# Fitting a nanobody to a Fiersviridae coat protein

How can a binder grip a surface where acids, bases and nonpolar side chains lie close together? The strands of this coat protein from Fiersviridae, a family of RNA bacteriophages, pose that problem: a charge that suits one residue may repel its neighbour, and burying a polar group without a partner is costly.

The target sequence is: MSARTTLVINDRAGTPVAHTYSPDGDDANGVHLYSEKTTIPAGNPRFTARLPAASNGKYRPSLRLQVPVVQTSTINGVSTPVVVRTAYVEVNFTFDALSSTQERADAVGLMVNALAASQTQINDLVVNLSDIY

The starting nanobody is: QVQLQESGGGLVQAGGSLRLSCTASGRTFSLLDMGWFRQAPGKDREFVAAIRWNGGSTDNAGSVKGRFTISRDNAKNTVYLQMNSLKPEDTAVYYCAATYWNGLREKEQYDYWGQGTQVTVSS

Both the structures and the outcomes here are computed rather than measured, so read every binding effect as a prediction. Residues are numbered sequentially along each chain, without an antibody numbering scheme. Each step makes substitutions in the binding loops (CDR1, CDR2 and CDR3) of the current lead, the best design so far, and is judged against it.

## The edge around target N29 and R50

Does the nanobody bind better with L32→Y and D111→L? Yes, it is predicted to bind far better, and this variant becomes the current lead. Binder L32 has no stable partner, whereas Y32 hydrogen-bonds to target D27. Position 111 trades a salt bridge with target R50 for packing against N29 and R50. Binder Y100 also gains packing and hydrogen bonds with target T48, although binder Y112 loses its bond to target N29. A salt bridge can evidently be spared here, but neither substitution can take the credit alone.

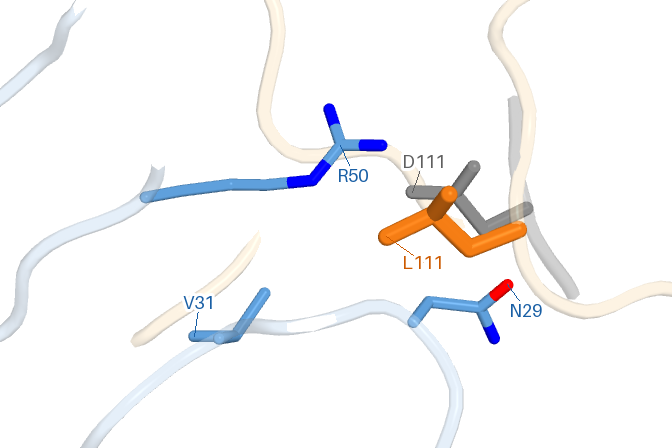
D111→L is shown beside target N29, V31 and R50, with the old side chain gray, the new one orange and target residues blue. Only one of the repeated predictions is pictured each time, with dashes for its possible hydrogen bonds; the description keeps to bonds found in a majority of the models.

Is it true that R52→M with L111→N would outperform the current lead? No, it is predicted to fall far short, and no reliable bound arrangement emerges. Methionine cannot reproduce the salt bridge from binder R52 to target E90, and polar asparagine may be a poor replacement for the leucine lying against target N29 and R50.

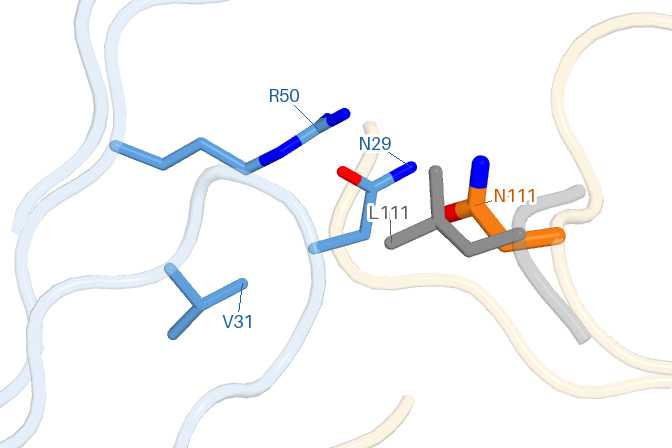
L111→N is shown with target N29, V31 and R50.

## The strands bearing target L33, R46 and T48

Do L31→E and Y112→H help the binder stick? No, modelled binding is much worse, and the binder's placement is uncertain. In the current lead, L31 rests on target L33 and T48, where a carboxylate would probably be costly to bury. Histidine is shorter than tyrosine and may miss the hydrogen bond that binder Y112 makes to target D27.

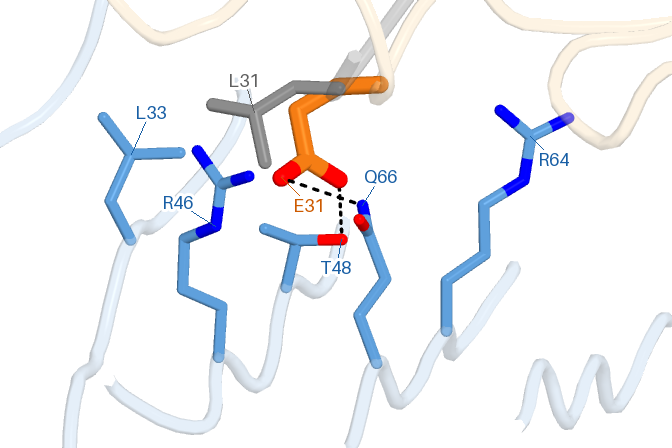
L31→E is shown with target L33, R46, T48, R64 and Q66.

How would you describe the impact of R27→P, T28→V, Y100→L and L111→Y? It is predicted to be strongly negative, with no dependable complex to inspect. Binder R27 and T28 only graze the target at this stage, but Y100 lies against target V31, T48, R50, S62 and R64 and hydrogen-bonds to T48. Losing its ring and hydroxyl is a plausible cause, though a rigid proline or extra bulk at binder position 111 could contribute.

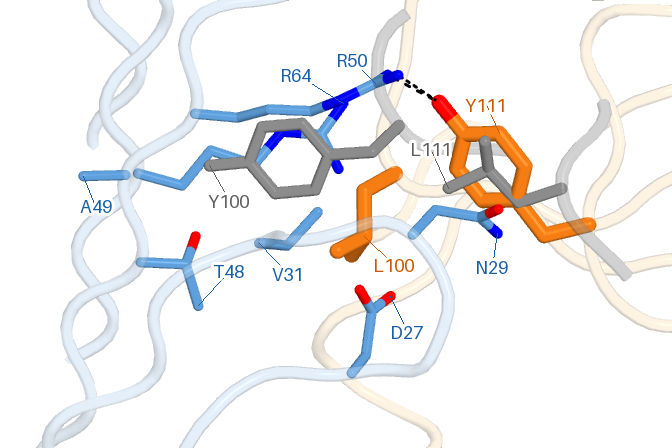
Y100→L and L111→Y appear with target D27, N29, V31, T48, A49, R50 and R64.

What is the binding consequence of R27→E, T28→V, R52→E and Y112→F? Computed binding is sharply reduced, and the new contacts cannot be read with confidence. Glutamate at binder position 52 would offer target E90 a like charge in place of a salt bridge. Phenylalanine keeps the ring of binder Y112 but has no hydroxyl for target D27.

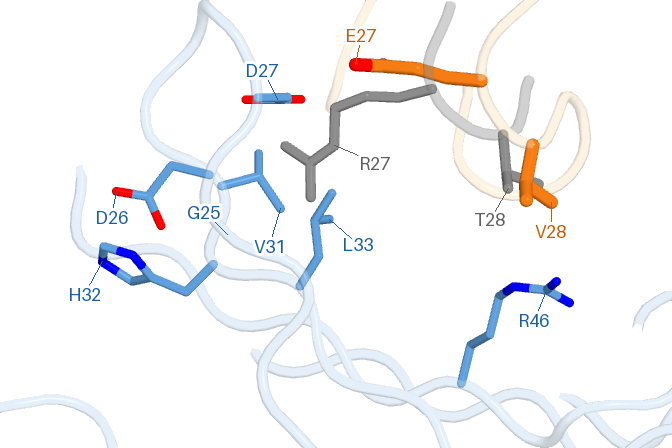
R27→E and T28→V appear near target residues including D26, D27, L33 and R46.

Do L31→F and D33→E weaken or strengthen the grip? They weaken it greatly in the prediction. Binder F31 adds contact with target R46, R64 and Q66, and E33 keeps the salt bridge to target R64. Yet despite further gains in CDR1, binder Y100 loses its packing on target T48 and its bond to that residue's backbone, while binder L111 leaves target R50. The larger side chains may improve one loop's fit at another's expense.

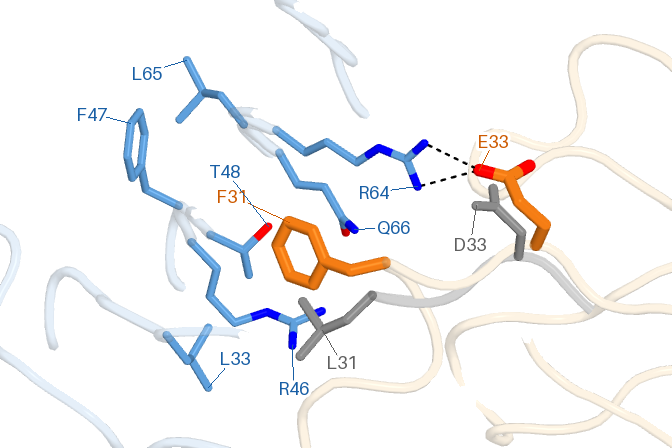
L31→F and D33→E appear with target L33, R46, F47, T48, R64, L65 and Q66.

Does the nanobody bind better with R27→N and S30→E? No, it is expected to bind far worse. Binder E30 gains a salt bridge to target R46, and binder N27 makes a backbone hydrogen bond with the same arginine. However, only the backbone bond from position 30 to target Q66 survives, and binder L31, Y100 and L111 lose contact with target L33, S62 and R50, respectively. The new charge pair apparently cannot repay these losses.

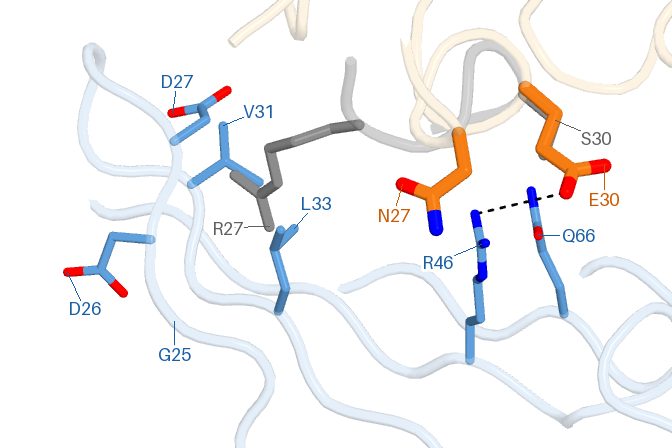
R27→N and S30→E appear near target residues including L33, R46 and Q66.

## The face around target R64, Y88 and E90

Would a variant with R52→E, N54→S, Y100→P and W101→Q outperform the current lead? No, it is predicted to underperform. Binder E52 loses the bridge to target E90, and P100 retains only target V31 from the tyrosine's broad packing, alongside a backbone bond to R64. Binder Y32 also lets go of target D27. Binder S54 still touches target Y88, and binder Q101 finds target R50 and S62, but these contacts seem insufficient compensation.

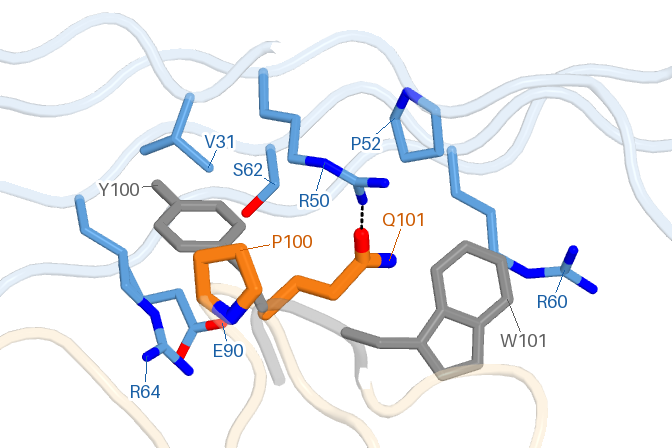
Y100→P and W101→Q are shown with target V31, R50, P52, R60, S62, R64 and E90.

Do W53→R and Y112→G make the binder stick better? No, predicted binding is much poorer, with no convincing placement. Binder W53 spreads across target R64, Q66, Y88, V89 and E90. Arginine would remove that broad ring and bring a positive charge near target R64, while glycine at 112 leaves no side chain to meet target D27.

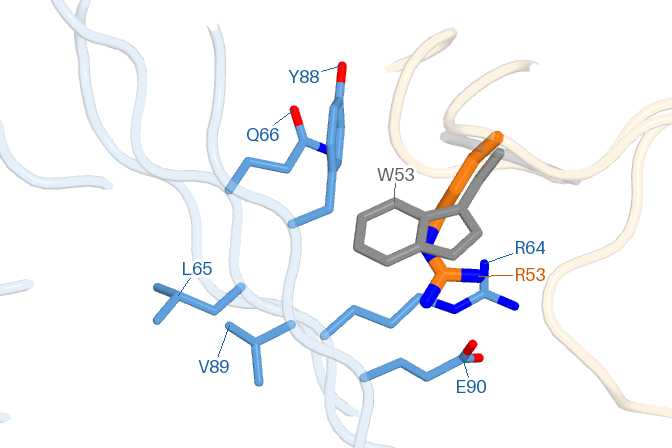
W53→R, laid onto the earlier design's pose, is shown with target R64, L65, Q66, Y88, V89 and E90.

What impact would you expect from Y32→F, Y100→F, W101→F and Y112→T? The computed impact is strongly negative, and the bound geometry is unresolved. Three of these substitutions look conservative, but all three replaced tyrosines make hydrogen bonds: binder Y32 and Y112 to target D27, and binder Y100 to target T48. Their well-placed hydroxyls probably matter, although this step cannot separate the effects.

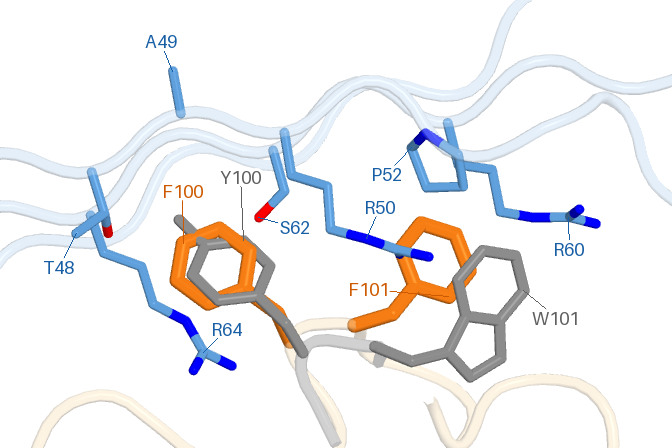
Y100→F and W101→F are shown with target T48, A49, R50, P52, R60, S62 and R64.

How would you sum up the effect of N54→S, W101→S, G103→I and K107→P? Predicted binding is enhanced, and all four pass into the current lead. Binder S54 keeps the contact with target Y88. S101 gives up the tryptophan's packing on target P52, S55 and R60 and merely brushes R64. Binder I103 gains a light touch on target R60, and position 107 still has no lasting partner.

Elsewhere, binder Y112 regains its hydrogen bond to target N29, while binder Y100 loses a backbone bond to target R50. These contacts do not readily explain the gain. Replacing glycine and adding proline may stiffen CDR3 in a useful shape.

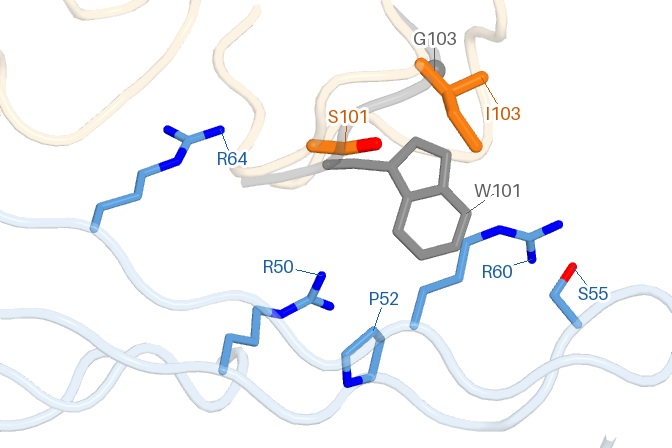
W101→S and G103→I are shown with target R50, P52, S55, R60 and R64.

## The charged span from target D24 to E90

Do R27→K, D33→S, Y100→R and I103→R tighten or loosen the grip? They are predicted to loosen it severely, leaving no trustworthy complex. In the current lead, R27 forms a salt bridge with target D24, which lysine could in principle preserve. The other substitutions remove the acidic partner of target R64 and add positive charges near target R50, R60 and R64, so repulsion probably compounds the loss of the tyrosine's packing.

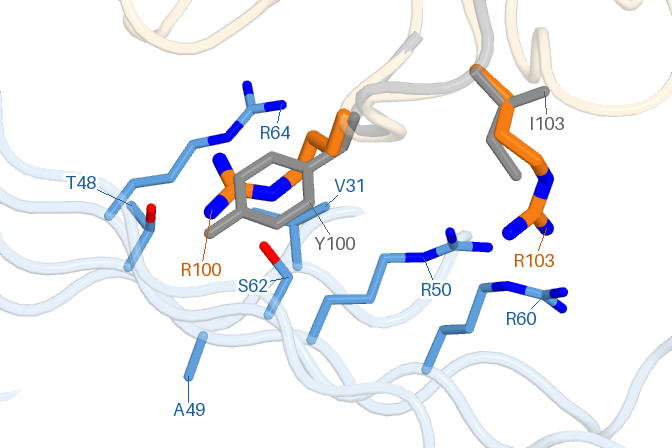
Y100→R and I103→R, laid onto the earlier design's pose, appear with target V31, T48, A49, R50, R60, S62 and R64.

Is binding better with R27→V, S30→Q, L31→D and Y32→R? No, it is modelled as far worse, even though binder D31 forms a salt bridge with target R46 and binder R32 forms one with target D27. Binder V27 loses target D24, Q30 swaps a bond to target Q66 for contact with R46, and the leucine's packing at position 31 disappears. Binder W53, L111 and Y112 also lose contacts. Matching charges again seems a poor trade for close fit.

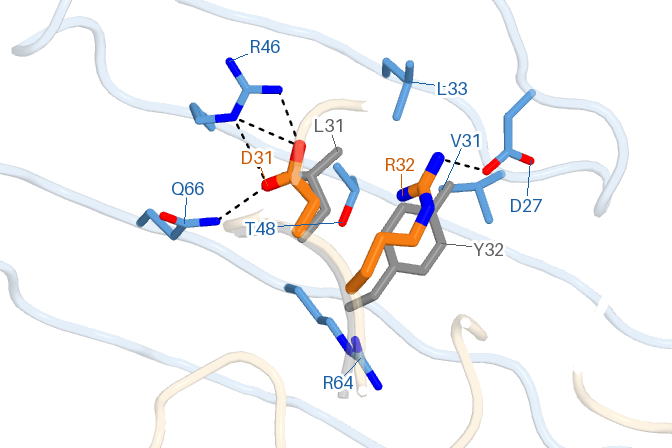
L31→D and Y32→R appear with target D27, V31, L33, R46, T48, R64 and Q66.

Is it true that Y32→W, R52→I, N102→T and L111→S would beat the current lead? No, the variant is predicted to trail far behind, and where it sits is unclear. Binder N102 is only lightly engaged, so the other substitutions are likelier causes. In order, they put at risk the hydrogen bond to target D27, the salt bridge to E90 and the packing against N29 and R50.

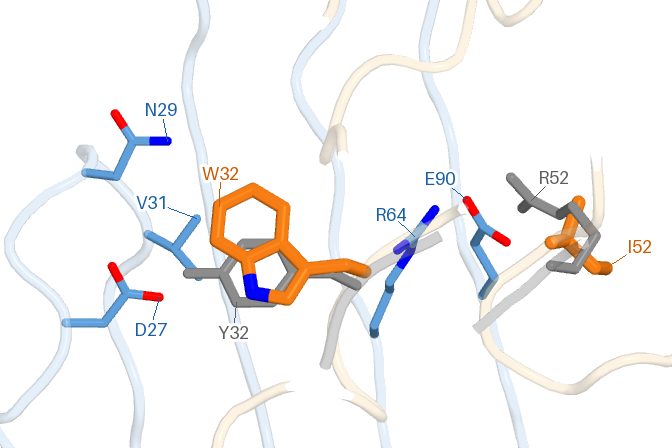
Y32→W and R52→I appear with target D27, N29, V31, R64 and E90.

## The patch at target Q66 and Y88

Do R27→N, L31→I, W53→S and Y100→F help the binder hold on? No, computed binding drops steeply. Binder S53 only skims target R64, Q66 and Y88, where the tryptophan packs broadly and hydrogen-bonds to E90. Binder F100 stays well packed but loses the hydrogen bonds to target T48. Binder I31 no longer rests on target L33 or R46, and binder N27 gives up target D24. Any of these losses could contribute.

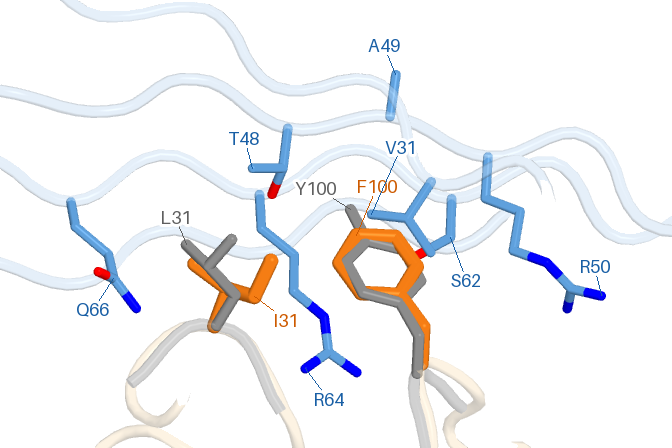
Y100→F and L31→I are shown with target V31, T48, A49, R50, S62, R64 and Q66.

How would you rate the impact of T28→A and W53→E? It is strongly negative in the prediction, which yields no reliable arrangement. Binder T28 has only glancing contact with target L33 and R46, so suspicion falls mainly on position 53, where glutamate would remove the large aromatic surface and put an acid near target E90.

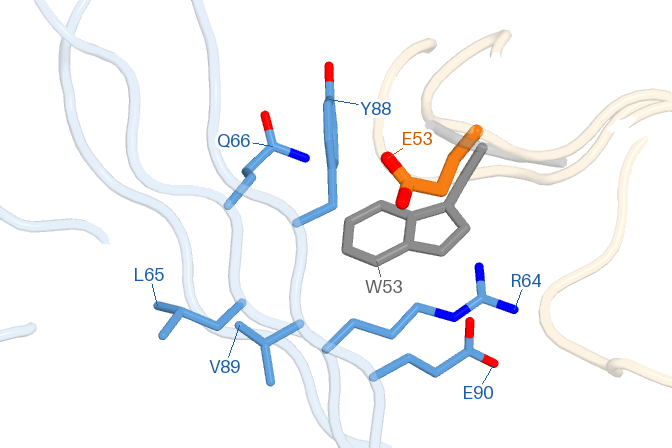
W53→E, laid onto the earlier design's pose, is shown with target R64, L65, Q66, Y88, V89 and E90.

## The interface as a whole

The best design carries L32→Y, N54→S, W101→S, G103→I, K107→P and D111→L. It is predicted to bind far better than the starting nanobody, with moderate confidence in the modelled interface.

Its sequence is: QVQLQESGGGLVQAGGSLRLSCTASGRTFSLYDMGWFRQAPGKDREFVAAIRWSGGSTDNAGSVKGRFTISRDNAKNTVYLQMNSLKPEDTAVYYCAATYSNILREPEQYLYWGQGTQVTVSS

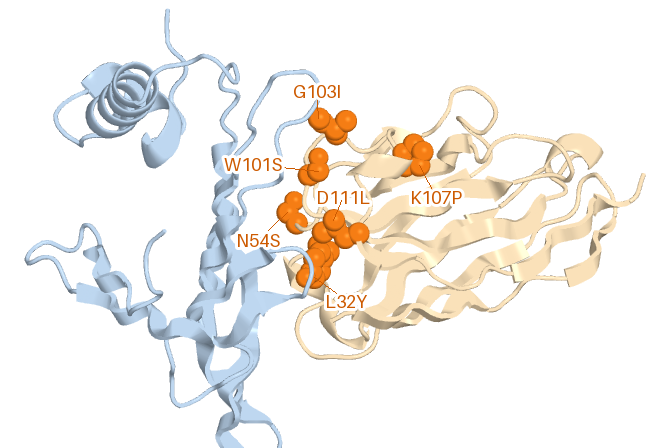
The whole final complex shows the target in pale blue and the binder in pale orange, with side chains that differ from the start as orange spheres.

Because the substitutions come in groups, preferences at single positions remain inferences. The predictions favor a binder built around two aromatic residues: W53, lying across target R64, Q66 and Y88, and Y100, packing broadly while bonding to target T48. They favor leucines at binder positions 31 and 111, against target L33 and T48 and against target N29 and R50, respectively. Tyrosines at 32 and 112 supply hydrogen bonds to target D27.

The favored charge pairs are binder D33 with target R64, binder R52 with target E90 and, less consistently, binder R27 with target D24. Binder positions 54, 101, 103 and 107 have room for change, including small serines at the first two. The predictions argue against stripping the tyrosine hydroxyls, putting acids at 31, 52 or 53, enlarging 31 and 33 together, adding positive charge beside the target's arginines, or gaining a salt bridge at the cost of existing packing.